Researcher: The target is a multiubiquitin domain-containing protein from Actinomycetota, and its site is a patch of strands with neighbouring loops.

The target sequence is: MENEKPGKGNDKPGSPGGGNGPKPVTIFVNTIAHQVAKDDISYEDVVHLAYPEGHGGQNPGYTVLYERANGNKAGSLGPGQSVKAKDGMIFDVTPTNLS

The starting minibinder, 83 residues long, is: SSELRKLKAKLMEKEISELEKEGVDTSELLEILEDFVKSPPTEEGLEEFRAGIQELLEKNKGNPKVRKTLTRIFASFILIFRQ

Modelled complex:
Amino acid sequence: MENEKPGKGNDKPGSPGGGNGPKPVTIFVNTIAHQVAKDDISYEDVVHLAYPEGHGGQNPGYTVLYERANGNKAGSLGPGQSVKAKDGMIFDVTPTNLS
Amino acid sequence: SSELRKLKAKLMEKEISELEKEGVDTSELLEILEDFVKSPPTEEGLEEFRAGIQELLEKNKGNPKVRKTLTRIFASFILIFRQ
Repeated sequence: MENEKPGKGNDKPGSPGGGNGPKPVTIFVNTIAHQVAKDDISYEDVVHLAYPEGHGGQNPGYTVLYERANGNKAGSLGPGQSVKAKDGMIFDVTPTNLS
Repeated sequence: SSELRKLKAKLMEKEISELEKEGVDTSELLEILEDFVKSPPTEEGLEEFRAGIQELLEKNKGNPKVRKTLTRIFASFILIFRQ
């Protein structure tokens, strides 16, 4: 038997809209400043910030390098990877298969 | 504070030396940095600085080490004056 009567008119999913009160941080992507949440930022997010012309469904390969301004270590992101965004992080994004 | 500017200058010497080791003509970079430091931090001045650095980045598309160093220099100066 299916069909149960929904007796409630007010249901609240457990996720409040705009559950975002974290302090944003400033990162630089190809020298352009962006405000992002102080949380993980993915390869795809960074690439989108660098090249927002956005056909959306097409992601050619990119080389994503990052460094913290006060850091001593550079890193890279590949697809499916993320790094925690911190204030002053620097990203350099270039296409991998260049013309 | 002038102390922050002195620390920046010392950091810049190291980064400039690394660029010179890579064979980069740093005279353009030094001019861009000097112009930025002499100006108050306005939106216009920041944009001119960003554009100058971006031009140098384009000239060095095939050298990730140089691009990383230029980007580090850019972020270091922007962070000081953004505050």

How do they meet?

Modeller: The binder's fourth helix lies across target F28, L65 and I90, with arginines reaching the acidic E67, D87 and D92. Its third helix meets target T31 and I32. Every structure and binding outcome here is computed rather than measured.

Researcher: Binder F74 rests on target F28 and T31, and binder A75 on target I90. How does binding shift, if at all, with F74->L and A75->E?

Modeller: It is predicted to shift downward, and no reliable pose emerges. A charge beside the hydrophobic I90 may be costly, but the two mutations aren't separated.

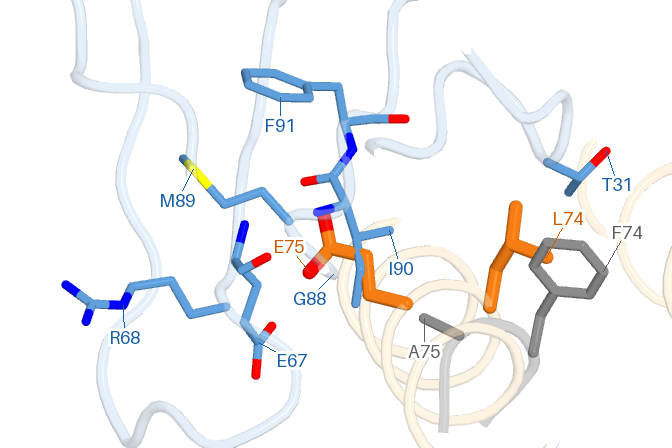
F74->L and A75->E are overlaid on the parent pose, with old side chains gray, new ones orange, and target T31, E67, R68, G88, M89, I90 and F91 blue. Each close-up shows one of several predicted models, with close polar atoms joined by dashes; the text counts only contacts that most of the models share.

Researcher: Binder I53 grazes target T31, and binder T71 contacts target I90. Does the candidate with I53->A and T71->A bind more tightly than the parent sequence?

Modeller: No, predicted binding is weaker, and the binder's placement is uncertain. Both side chains shrink, which could remove packing at the interface or between the binder's helices.

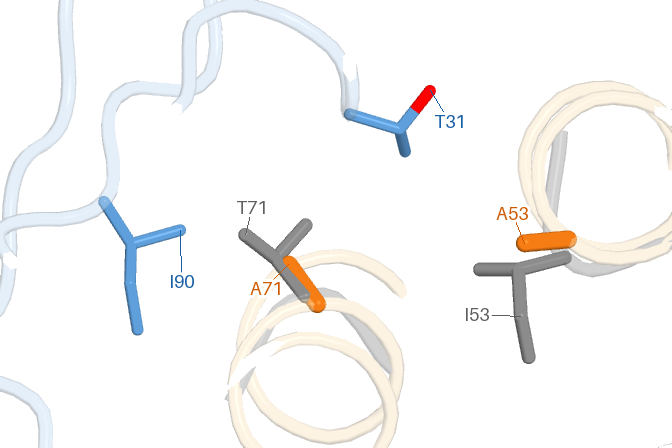
T71->A and I53->A are overlaid on the parent pose beside target T31 and I90.

Researcher: Binder R72 forms a salt bridge with target E67, while binder R82 forms one with target D87 and hydrogen-bonds to T26. Do R72->K, F74->I and R82->Y improve binding, or are they a liability?

Modeller: They're a predicted liability. There is no dependable pose to inspect, though losing the charge at 82 or the ring at 74 might contribute.

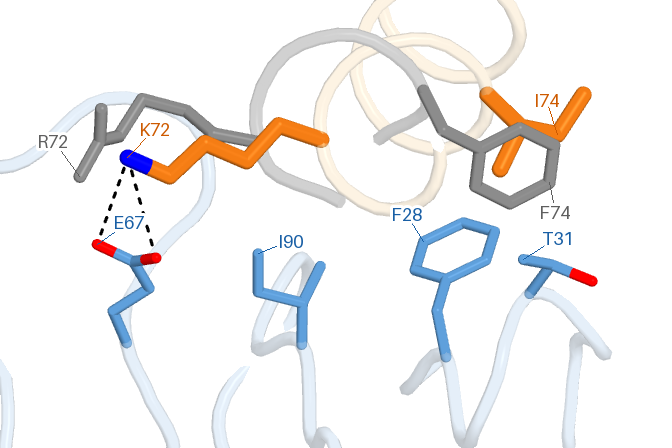
F74->I and R72->K are shown with target F28, T31, E67 and I90.

Researcher: Binder R67 makes a salt bridge with target D92. Does R67->M, together with F74->Y, weaken binding?

Modeller: Yes, it is expected to, and the new contacts can't be assigned. Methionine cannot pair with aspartate's charge, a possible cause, though tyrosine's added hydroxyl may also matter.

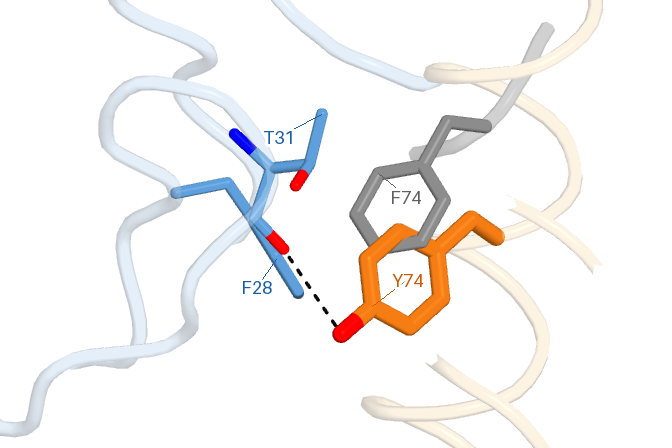
F74->Y is shown with target F28 and T31.

Researcher: Binder I78, like F74, leans on target F28. Which way does binding move with R72->I, F74->R and I78->A?

Modeller: Downward in the prediction, without a settled pose. The candidate removes target E67's charged partner and reduces the hydrophobic cover for F28, and either could hurt.

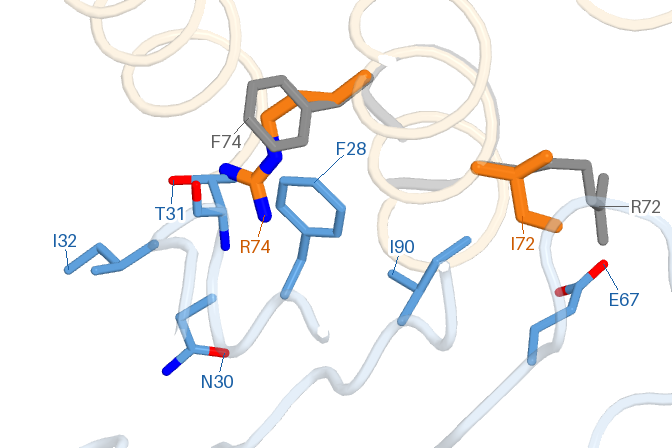
F74->R and R72->I are overlaid on the parent pose near target F28, T31, E67 and I90.

Researcher: Binder L79 touches target G88. Does I78->A with L79->I give tighter binding than the parent sequence?

Modeller: No, computed binding is essentially unchanged, so the starting design remains the parent. Binder A75, A78 and I79 all touch target F28, and I79 still reaches G88, while binder K68 leaves target L65. Neighbours may be compensating for the smaller residue at 78.

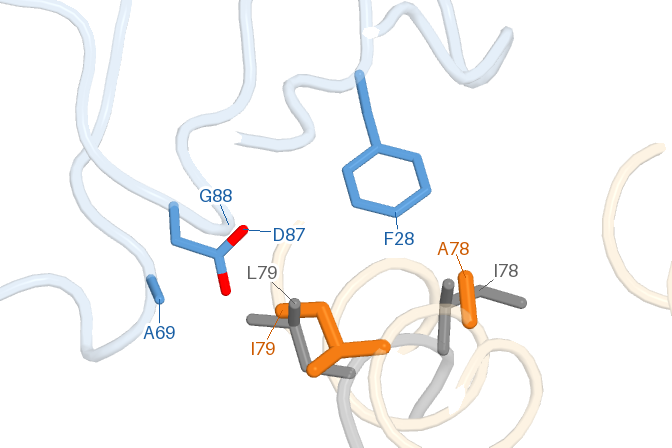
L79->I and I78->A are shown with target F28, A69, D87 and G88.

Researcher: In the parent sequence, K68 lies against target L65. Do K68->F, F74->W and R82->Y help or hurt?

Modeller: They are predicted to hurt, leaving no trustworthy pose. The bulky rings may be hard to accommodate, and tyrosine cannot keep the salt bridge to target D87.

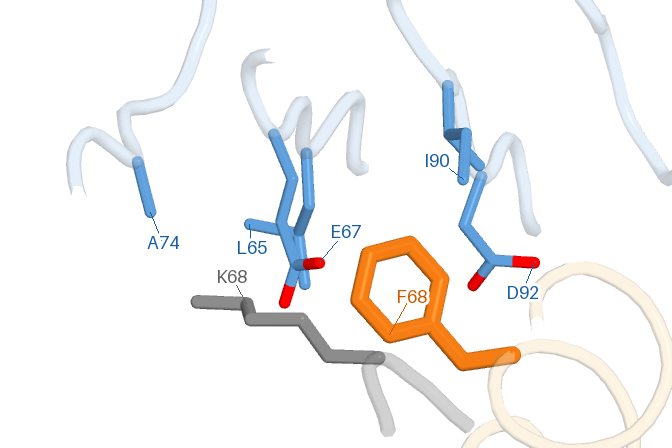
K68->F is shown with target L65, E67, A74, I90 and D92.

Researcher: Binder R50 lies along target T31 and I32. Does combining R50->S, I53->V and F74->K weaken binding?

Modeller: Yes, modelled binding weakens, and the arrangement is unresolved. Lysine may be a poor partner for target F28's ring, but the helix 3 mutations could share the blame.

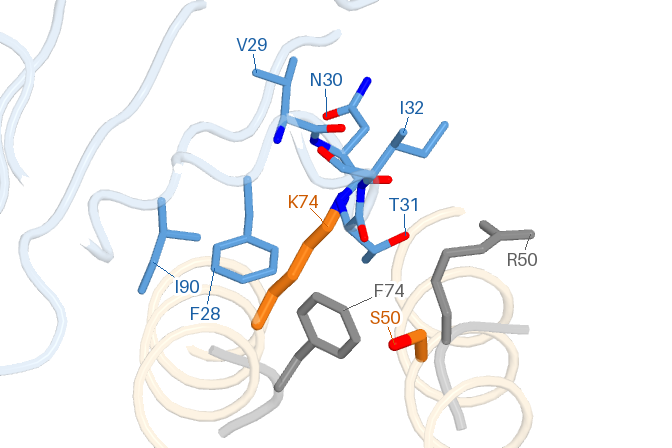
F74->K and R50->S are overlaid on the parent pose near target F28, N30, T31 and I32.

Researcher: Binder T71 sits against target I90, while binder F81 has no lasting target contact. How does binding shift with T71->L and F81->H?

Modeller: It shifts far upward in the prediction, and this candidate becomes the parent sequence. L71 touches target D92 as well as I90, while H81 makes no steady contact. Binder A75 trades target I90 for F28, and binder K68 leaves target L65. Leucine probably covers the nonpolar surface around I90 better than the smaller, polar threonine, although an indirect effect of H81 can't be excluded.

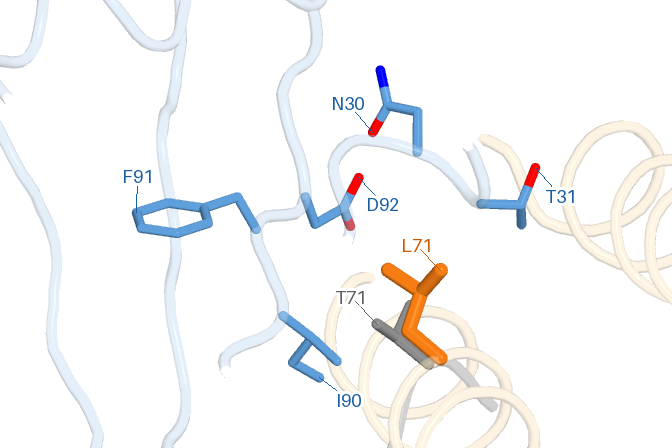
T71->L is shown with target N30, T31, I90, F91 and D92.

Researcher: Binder R50, I53 and F74 gather around target T31. With R50->K, I53->A and F74->Y, is binding tighter than in the new parent sequence?

Modeller: No, it is predicted to be weaker. Y74 keeps the ring's contacts and hydrogen-bonds to T31's backbone, and binder L57 and L71 gain target N30 and T31, respectively. However, K50 and A53 make no steady target contact, which may outweigh those gains.

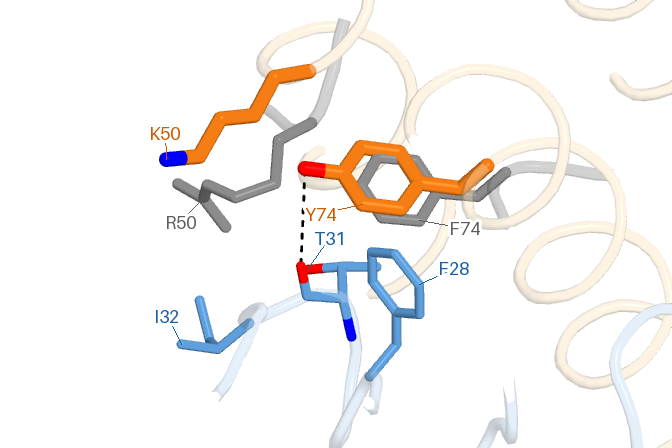
F74->Y and R50->K are shown with target F28, T31 and I32.

Researcher: Binder R67 still pairs with target D92, while binder R82 now only brushes target T26. Are R67->N and R82->N an improvement or a liability?

Modeller: A severe predicted liability, with no credible pose. Asparagine is short and neutral, so I suspect the loss of the D92 salt bridge, though neither mutation appears alone.

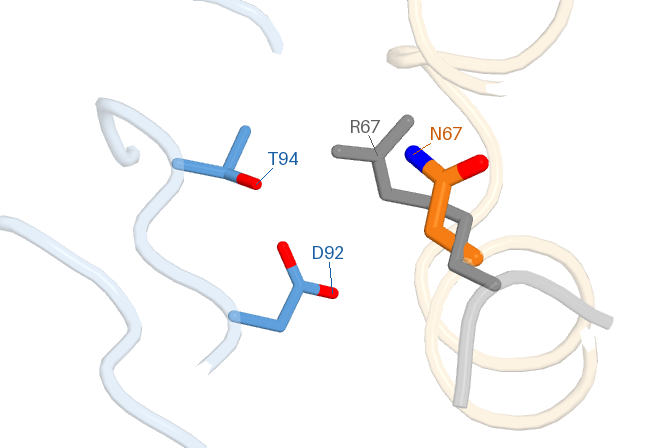
R67->N is shown with target D92 and T94.

Researcher: Binder R50 contacts target T31 and I32, and binder K68 now touches target E67. Do R50->W and K68->Q weaken binding?

Modeller: Yes, computed binding falls sharply, and the binder has no clear placement. Tryptophan might crowd the T31 loop, while glutamine removes a positive charge near E67.

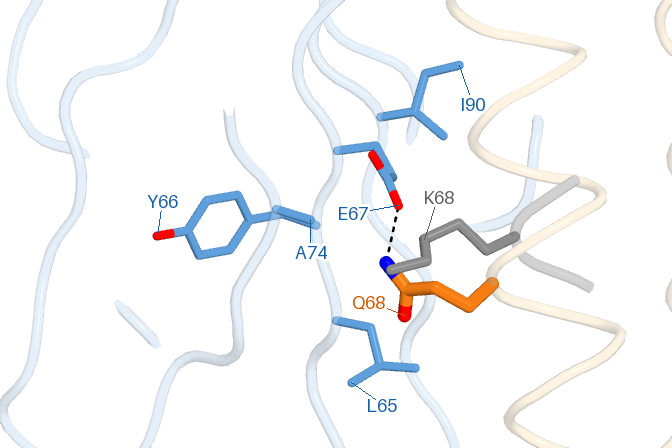
K68->Q is shown with target L65, Y66, E67, A74 and I90.

Researcher: Binder R72 pairs with target E67, and binder I78 meets target F28. What happens to binding with R72->Y and I78->W?

Modeller: It is predicted to drop. Y72 and binder A75 gain target I90, and W78 spreads over target T26, F28 and A33, but the salt bridge is gone. The wider contact apparently fails to make up for it.

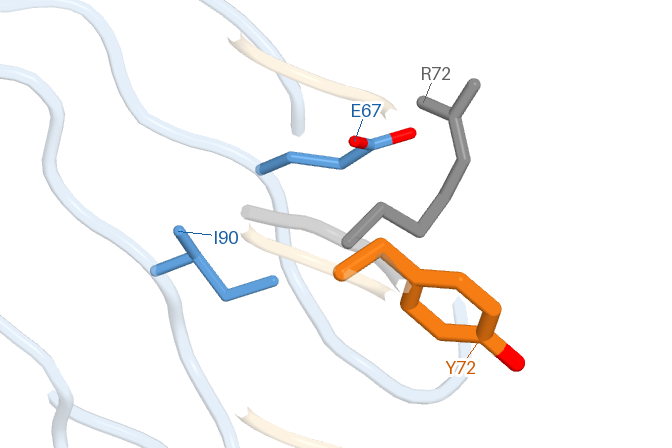
R72->Y is shown with target E67 and I90.

Researcher: Binder K8, in helix 1, has no stable target contact, whereas K68 touches target E67. Does the candidate with K8->M and K68->M bind more tightly?

Modeller: Yes, it is predicted to, and both mutations join the parent sequence. M68 lies across target L65, Y66, E67 and I90, and binder R72 and A75 also gain I90. M8 remains out of contact. A flexible, nonpolar side chain at 68 plausibly suits this strand surface, though its effect isn't isolated.

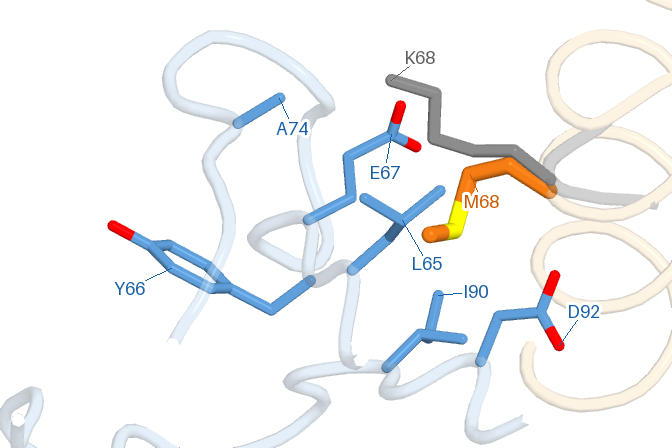
K68->M is shown with target L65, Y66, E67, A74, I90 and D92.

Researcher: Binder R50 touches target T31 and I32 and now hydrogen-bonds to T31's backbone. Binder F74 contacts target F28 and T31, and binder R82 skims target T26. How does binding shift with R50->S, F74->L and R82->M?

Modeller: Predicted binding shifts upward, and all three carry forward. S50 keeps the backbone hydrogen bond, L74 keeps only T31, and M82 has no steady contact. Binder I53 and L71 now settle against T31, so smaller side chains may let that loop fit more closely. Both R50->S and F74->L also occur in losing candidates, which suggests that the surrounding sequence matters.

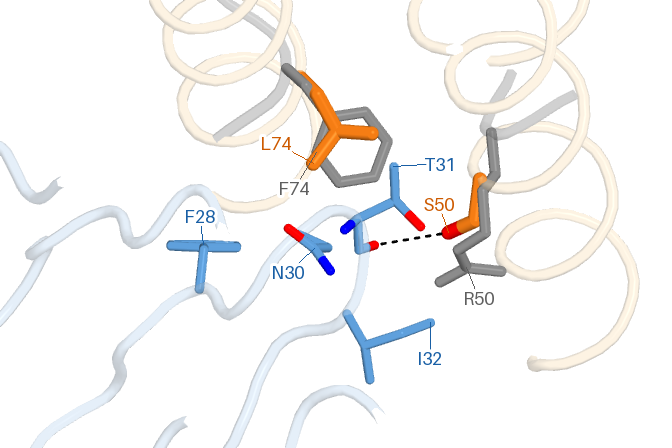
R50->S and F74->L are shown with target F28, N30, T31 and I32.

Researcher: Binder L71 now contacts target N30, T31, I90 and D92, and binder L74 contacts T31. Do L71->M and L74->K weaken binding?

Modeller: Yes, greatly, according to the prediction. K74 hydrogen-bonds to T31's backbone and side chain, but M71 loses N30. Binder S50 loses its hydrogen bond, I53 its T31 contact, and R67 its packing against D92. The new hydrogen bonds seem to come at the expense of the surrounding fit.

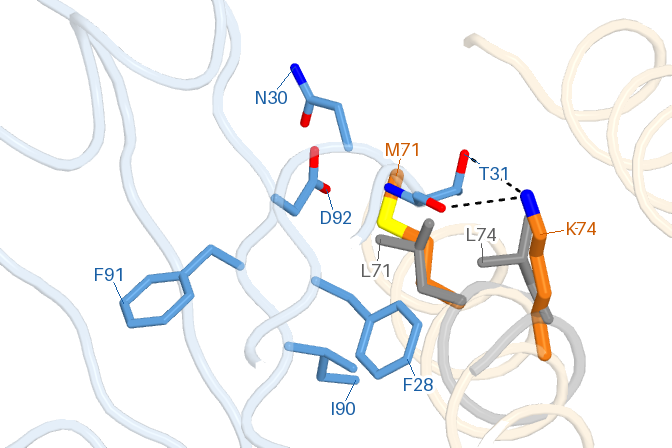
L71->M and L74->K are shown with target F28, N30, T31, I90, F91 and D92.

Researcher: Binder R67 and L71 both touch target D92, the arginine also forming a salt bridge. Do R67->N and L71->S improve binding, or are they a liability?

Modeller: They're a large predicted liability, and no pose is well defined. Removing a charge pair and a central hydrophobic side chain together probably leaves too little to hold helix 4 on the strands.

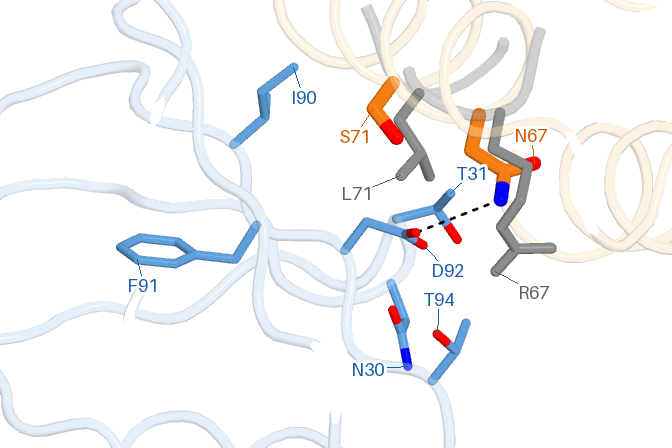
L71->S and R67->N are shown with target N30, T31, I90, F91, D92 and T94.

Researcher: Binder L79 now rests on target F28, and binder I80 has no persistent target contact. Do L79->I and I80->A weaken binding?

Modeller: No, modelled binding looks unaffected, and the parent sequence stays. I79 keeps F28 and A80 makes no steady contact, suggesting that either branched hydrophobic residue serves at 79.

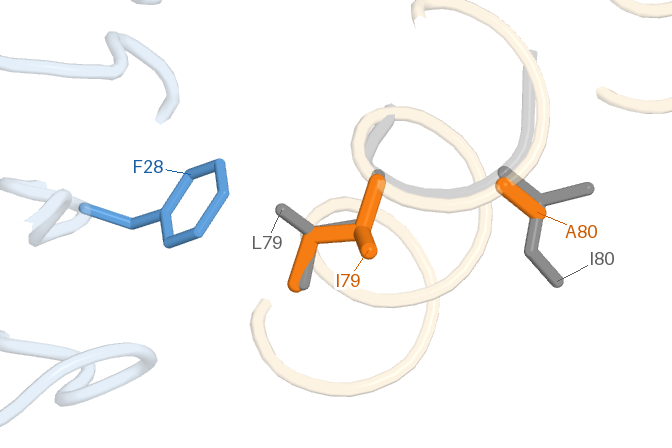
L79->I and I80->A are shown with target F28.

Researcher: Which design is best overall?

Modeller: The one carrying K8->M, R50->S, K68->M, T71->L, F74->L, F81->H and R82->M. It is predicted to bind far better than the start, with a confidently modelled interface.

Its sequence is: SSELRKLMAKLMEKEISELEKEGVDTSELLEILEDFVKSPPTEEGLEEFSAGIQELLEKNKGNPKVRMTLLRILASFILIHMQ

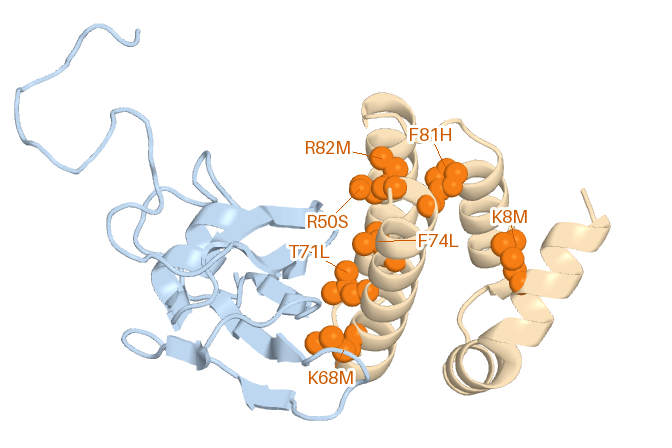
The whole final complex is shown with the target pale blue, the binder pale orange, and side chains that differ from the start as orange spheres.

Researcher: What does this target want from a binder?

Modeller: The predictions favor a hydrophobic face on binder helix 4, with leucine at 71 between target I90 and the T31 loop, and methionine at 68 across target L65, Y66, E67 and I90. Binder A75, I78 and L79 cover target F28, with some latitude at 78 and 79. Alongside them, binder R67 and R72 pair with target D92 and E67, respectively. At target T31, the favored binder combination is S50 for the backbone hydrogen bond, with I53 and L74 for packing.

Because the mutations come in groups, advice on any single position is an inference. Still, the predictions argue against giving up either of those arginines, putting a small or polar residue at 71, placing a charge at 74 or 75, or adding bulky aromatic rings across the binding face.